Interviewer: A leucine juts from a helix at this site on the integrase catalytic domain of the Schizosaccharomyces pombe transposon Tf2-6 polyprotein.

The target sequence is: PSERPWESLSMDFITALPESSGYNALFVVVDRFSKMAILVPCTKSITAEQTARMFDQRVIAYFGNPKEIIADNDHIFTSQTWKDFAHKYNFVMKFSLPYRPQTDGQTERTNQTVEKLLRCVCSTHPNTWVDHISLVQQSYNNAIHSATQMTPFEIVHRYS

The starting 80-residue minibinder is: SEEERREIREAYEILIKGSLSVLFYSDNEALKKIAKSKLVAYMKTGALSKEFIEKVKEALEKRKGLYKGIEEVIKELEDI

Co-folded model of the target and the binder:
């Protein structure tokens, strides 16, 4: 297992979202060490090139090259564009298979949590969820830290 | 189902805790404005326990002098 954050990542798309500001999908990257997530609005029509640029700008630019990325067998991640991207940054792709996905239950639970948060946001403000994605991301990431260190009551006493 | 209700409640609690963190500690004024509006909406969902609502109100009261938006939230939550 990874001993450092942002060395072993998982990626997925959430595509059951109402349209908001021209977006209808969400690109999710999770650090398997910390369970922190990066959430990026996108479209179902996103290309491999656009996905690689997004990953470079939002993940690699801040955290450096990962060693490995786990994703499903999506056409984007099996494309030559993505293979070239992986070679450029010297990381290894590992693919979860349809009949063997349970080996990474933590990633599955993370995606389910993010989906539940988005459903709550969409329930109150369905066509504006994109405007609030930064709050959703921060709420999720704060909850991970709070669950390991603090009760809700102790958040009052904590300084960033 | 009862499991679905619990999961919805937990999701709102996560969103509320994140909104509080933004209101109390963020330097991002645009994000604080969003958090203020969302916190009020989430607190009024009817999905939360009375105990959780009171804990949130106590946290807000302790900080009502830090930011006028906190006082405005406290006012919006008087009836729950």
């Amino acid at each position: 297992p990874s001993e450092r954050p942002w060395e072993s990542l998982s990626m997925d798309f959430i595509t059951a979202l109402p349209e908001s500001s021209g977006y209808n999908a969400l690109f999710v990257v999770v650090d398997r060490f910390s369970k922190m997530a990066i959430l990026v609005p996108c479209t179902k029509s996103i290309t491999a090139e656009q996905t690689a640029r997004m990953f470079d700008q939002r993940v690699i630019a801040y955290f450096g090259n990962p060693k490995e990325i786990i994703a499903d067998n999506d056409h984007i991640f099996t494309s030559q564009t993505w293979k070239d991207f992986a070679h450029k940054y010297n990381f290894v792709m590992k693919f979860s298979l349809p009949y063997r996905p349970q080996t990474d239950g933590q990633t599955e639970r993370t995606n389910q949590t993010v989906e539940k948060l988005l459903r709550c946001v969409c329930s109150t403000h369905p066509n504006t969820w994109v405007d609030h994605i930064s709050l959703v991301q921060q709420s999720y990431n704060n909850a991970i830290h709070s669950a390991t260190q603090m009760t809700p009551f102790e958040i009052v006493h904590r300084y960033s | 189902s009862e499991e679905e209700r619990r999961e919805i409640r937990e999701a709102y609690e996560i969103l509320i805790k994140g909104s509080l963190s933004v209101l109390f500690y963020s330097d991002n004024e645009a994000l604080k404005k969003i958090a203020k509006s969302k916190l009020v909406a989430y607190m009024k969902t009817g999905a939360l326990s009375k105990e959780f609502i009171e804990k949130v109100k106590e946290a807000l009261e302790k900080r009502k002098g830090l930011y006028k938006g906190i006082e405005e939230v406290i006012k919006e939550l008087e009836d729950i």

How are substitutions in the binder assessed?

Designer: Each candidate is compared with the running best. The structures, and any gain, loss or lack of change in binding, are computed rather than measured.

Interviewer: The binder's L15, on helix 1, rests against target L117 and V121. What does L15W do?

Designer: It is predicted to impair binding severely. No reliable pose emerges, probably because tryptophan is too bulky for this hydrophobic patch.

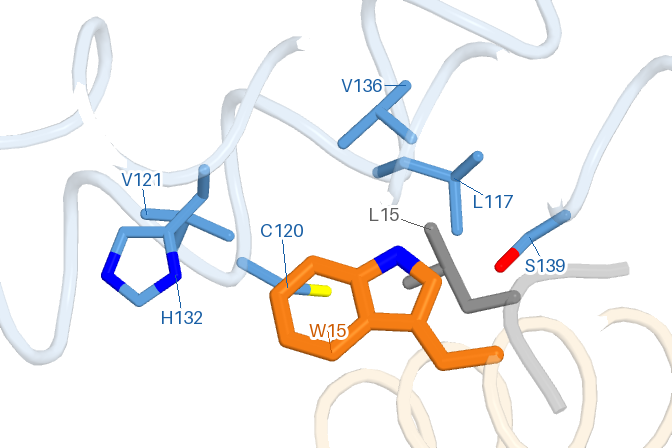
L15W, with the old side chain gray, the new one orange, and target residues including L117, V121 and V136 blue. Each close-up shows one of several predicted models, with close polar atoms joined by dashes; the text counts only contacts that most of the models share.

Interviewer: And A11M/S37D/E71K? A11 touches target K116, while the other two make no lasting contact.

Designer: Predicted affinity is about the same. M11 additionally reaches target T113, L117 and C120, but the combination shows no net benefit.

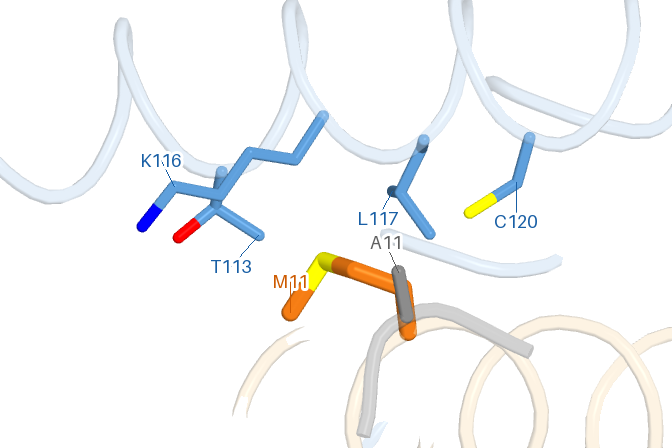
A11M with target T113, K116, L117 and C120.

Interviewer: On helix 2, I34 leans on target L135. What about I34L?

Designer: Computed binding holds roughly steady. Leucine keeps that contact, as suits a similar hydrophobic side chain, and gains and losses elsewhere may cancel.

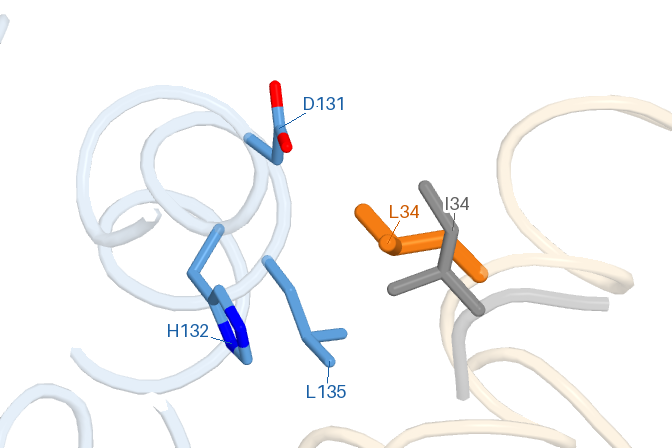
I34L with target D131, H132 and L135.

Interviewer: E7 forms a salt bridge with target K116, G18 grazes target L135, S139 and N142, and S21 also skims N142. How does E7R/G18K/S21E fare?

Designer: It brings a large predicted loss, with no dependable pose. Arginine could repel the target's lysine, and replacing glycine could crowd the interface, but these effects cannot be separated.

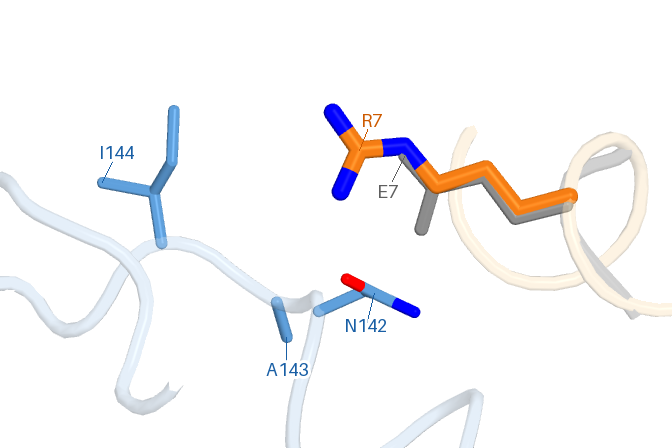
E7R with target N142, A143 and I144, the old binder overlaid on the new pose.

Interviewer: What about A11M alone, replacing the alanine beside target K116?

Designer: Computed binding goes up, making this the running best. Methionine spans target T113, K116, L117 and C120, probably burying more nonpolar surface. Its earlier companions apparently offset that benefit.

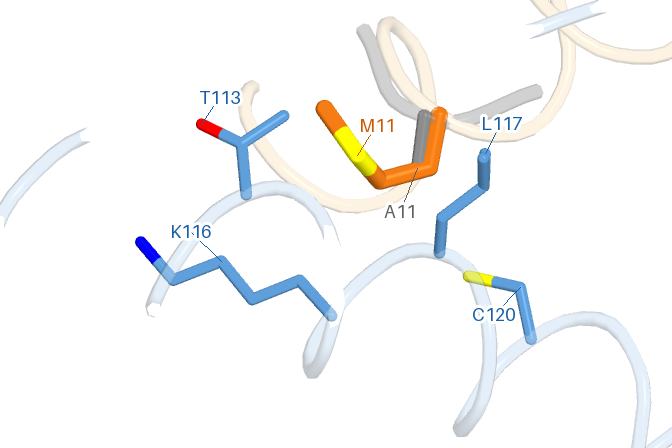
A11M beside target T113, K116, L117 and C120.

Interviewer: Next is S19F/I34L/Y42L. S19 skims target L135 and S139, I34 now meets target H132, and Y42 brushes target V121, T124 and H125.

Designer: Predicted affinity is much higher, and all three are carried forward. F19 and L34 both meet target L135, L34 retains target H132, and L42 grazes target C120. Binder L15 also gains a backbone hydrogen bond with target S139. Covering the target's leucine plausibly helps, though no single substitution can take the credit here.

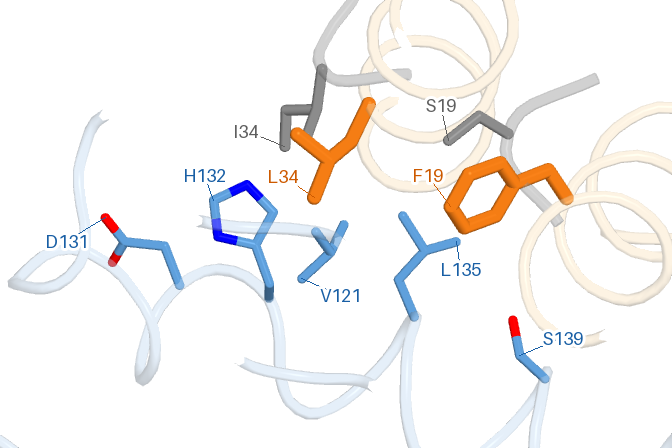
I34L and S19F with target V121, D131, H132, L135 and S139.

Interviewer: F19S/L34I/K38A reverts two residues on target L135. It also removes K38, which hydrogen-bonds to target H132 and the backbone of target V121. What follows?

Designer: Computed binding goes down. The pose shifts, with S19 and A38 making only glancing contact, although I34 still meets the target. Lost packing and hydrogen bonds may both contribute.

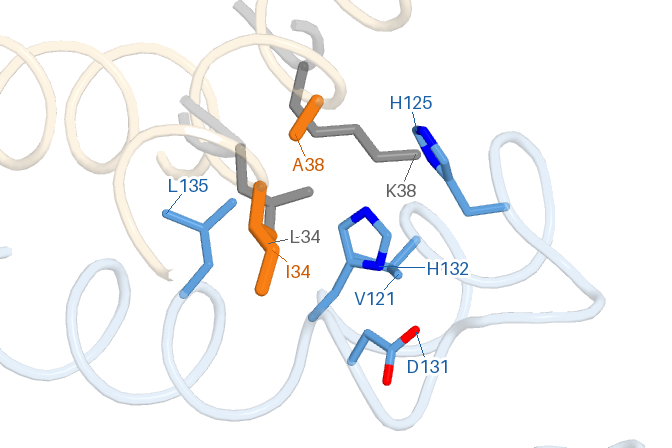
L34I and K38A with target V121, H125, D131, H132 and L135.

Interviewer: And K38A by itself, replacing that partner of target V121 and H132?

Designer: The predicted loss is large, and no convincing pose remains. The lysine seems to anchor helix 2 through its long reach and hydrogen bonds. The contacts don't explain why the triple substitution suffers less.

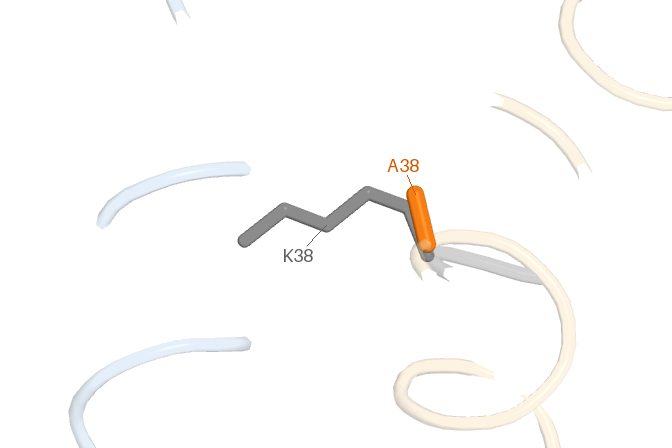
K38A, with the old binder overlaid on the new pose and no target residue near enough to draw.

Interviewer: L31 on helix 2 lies against target L135. What happens with L31E?

Designer: It is predicted to improve binding and joins the running best. Glutamate hydrogen-bonds to target S134 and Q138, while binder V22 and A35 settle onto target L135. A carboxylate seems to suit the polar rim around that leucine.

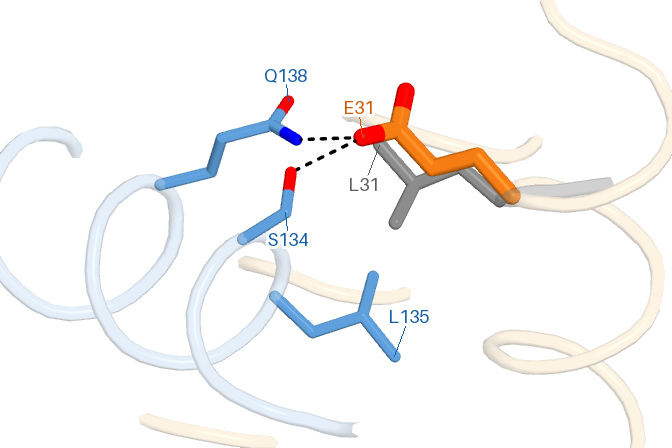
L31E with target S134, L135 and Q138.

Interviewer: Consider I14Y/E31A/L34I. I14 sits against target L117, S139 and A143, E31 makes those hydrogen bonds, and L34 touches target H132 and L135.

Designer: Predicted affinity is far lower, and the binder cannot be placed reliably. Tyrosine may overfill the space, and alanine cannot make glutamate's bonds, but the blame cannot be apportioned.

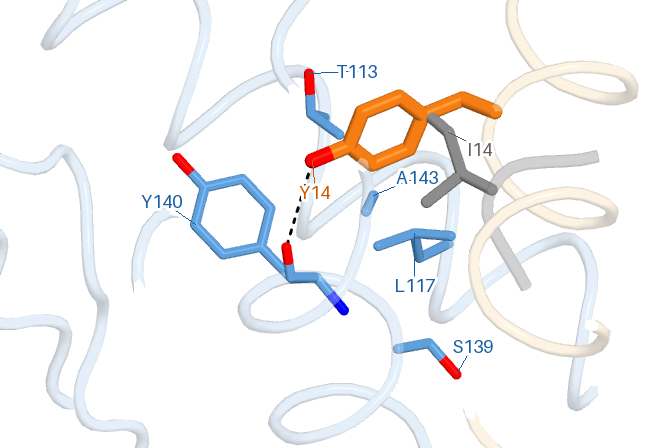
I14Y with target T113, L117, S139, Y140 and A143.

Interviewer: F19S/E31L/L34I restores starting residues where the binder meets target H132, S134, L135 and Q138. How does it compare?

Designer: This candidate is predicted to impair binding. L31 touches target S134 and L135 without hydrogen bonding, while S19 and I34 only skim the surface. The grip around the target's leucine probably loosens.

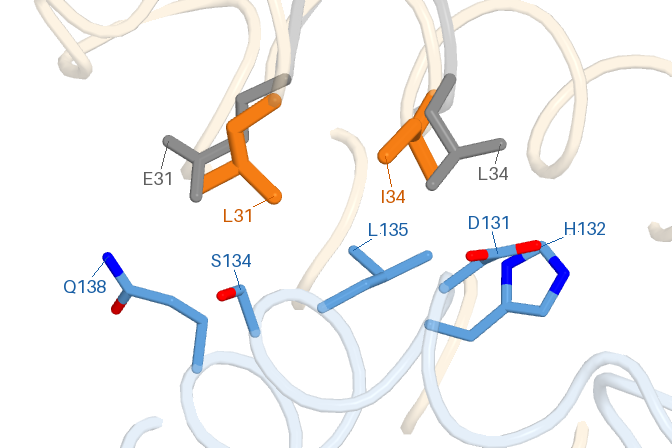
E31L and L34I with target D131, H132, S134, L135 and Q138.

Interviewer: L42, on helix 2, makes light contact with target C120. What does L42Y do?

Designer: Computed binding falls sharply. Tyrosine hydrogen-bonds to the backbone of target C120 and meets target V121, but binder L15 loses both residues and binder L34 loses target H132. The ring seems to displace packing worth more than its new bond.

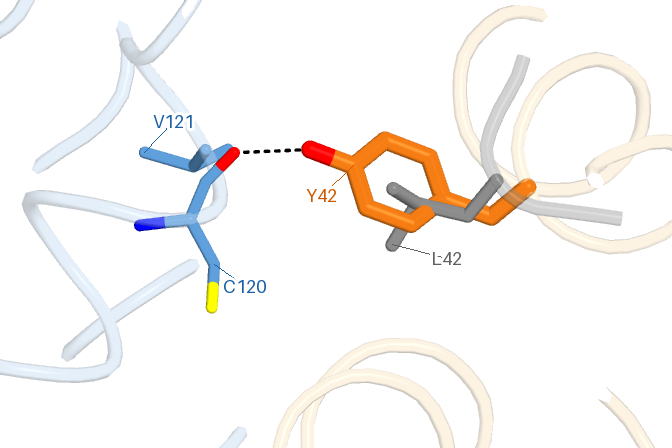
L42Y with target C120 and V121.

Interviewer: M11 now lies across target K116, L117 and C120. What about M11A?

Designer: There is a slight predicted loss. Alanine keeps only target K116, and the pose shifts. New contacts elsewhere, including target F153 and I155, may partly compensate for the shorter reach.

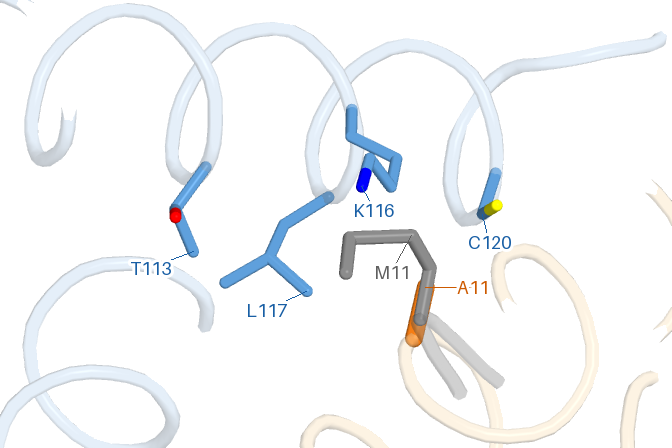
M11A with target T113, K116, L117 and C120.

Interviewer: And E31L/R63H/L77I? E31 bonds to target S134 and Q138, R63 on helix 3 brushes target P152, and L77 on helix 4 has no stable contact.

Designer: Predicted affinity is lower. L31 touches target L135, binder V22 and A35 lose it, and neither H63 nor I77 engages the target steadily. Losing glutamate is the likeliest cause, given the result for L31E alone.

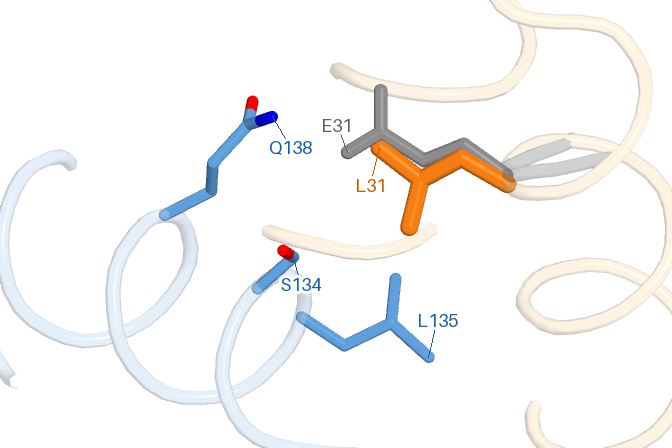
E31L with target S134, L135 and Q138.

Interviewer: How about G18S/Y25V/R63I? G18 grazes target S139 and N142, Y25 has no persistent contact, and R63 skims target P152.

Designer: Computed binding drops steeply, leaving no trustworthy pose. Both candidates that replace G18 behave this way, suggesting little room there, but neither isolates it.

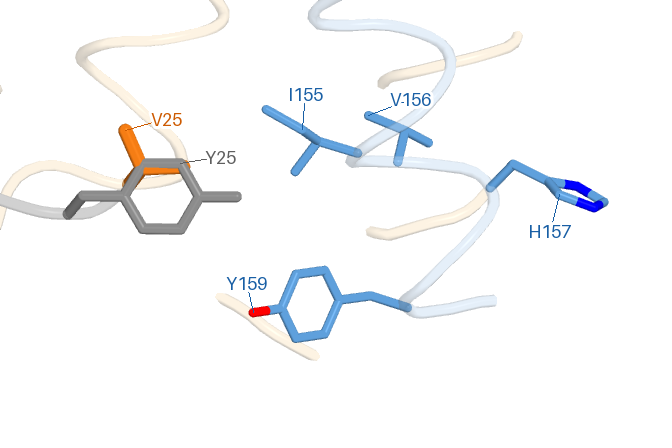
Y25V with target I155, V156, H157 and Y159.

Interviewer: What of I14S/Y25I/A35F? I14 meets target L117, S139 and A143, Y25 lacks a steady partner, and A35 touches target L135.

Designer: It is predicted to impair binding greatly, and no credible pose appears. Serine would give up hydrophobic packing, while phenylalanine may not fit in alanine's place. Either could be responsible.

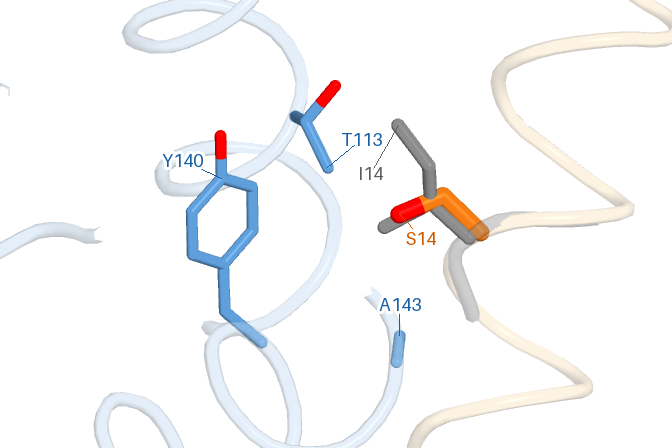
I14S with target T113, Y140 and A143, the old binder overlaid on the new pose.

Interviewer: Which design is best overall?

Designer: The one carrying A11M/S19F/L31E/I34L/Y42L. Its interface is modelled with confidence, and its predicted affinity is far higher than the starting design's.

Its sequence is: SEEERREIREMYEILIKGFLSVLFYSDNEAEKKLAKSKLVALMKTGALSKEFIEKVKEALEKRKGLYKGIEEVIKELEDI

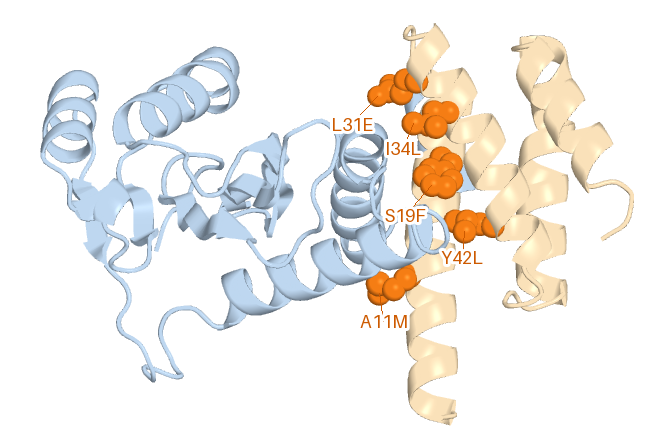
The whole final complex, with the target pale blue, the binder pale orange, and side chains that differ from the start as orange spheres.

Interviewer: What does this target want from a binder?

Designer: The predictions favor helices 1 and 2 covering two hydrophobic patches. Binder M11, I14 and L15 lay nonaromatic, hydrophobic side chains over the region of target L117, C120 and V121. Binder F19, V22, L34 and the small A35 surround target L135.

At the edges, they favor polar partners: binder K38 reaching the backbone of target V121, and binder E31 bonding to target S134 and Q138. Binder E7 keeps its salt bridge with target K116, though its value is never isolated.

They argue against tryptophan at binder position 15, tyrosine at 42 and alanine at 38. Less certainly, since those substitutions come in groups, they also favor keeping isoleucine at 14 and avoiding added bulk at 18 and 35.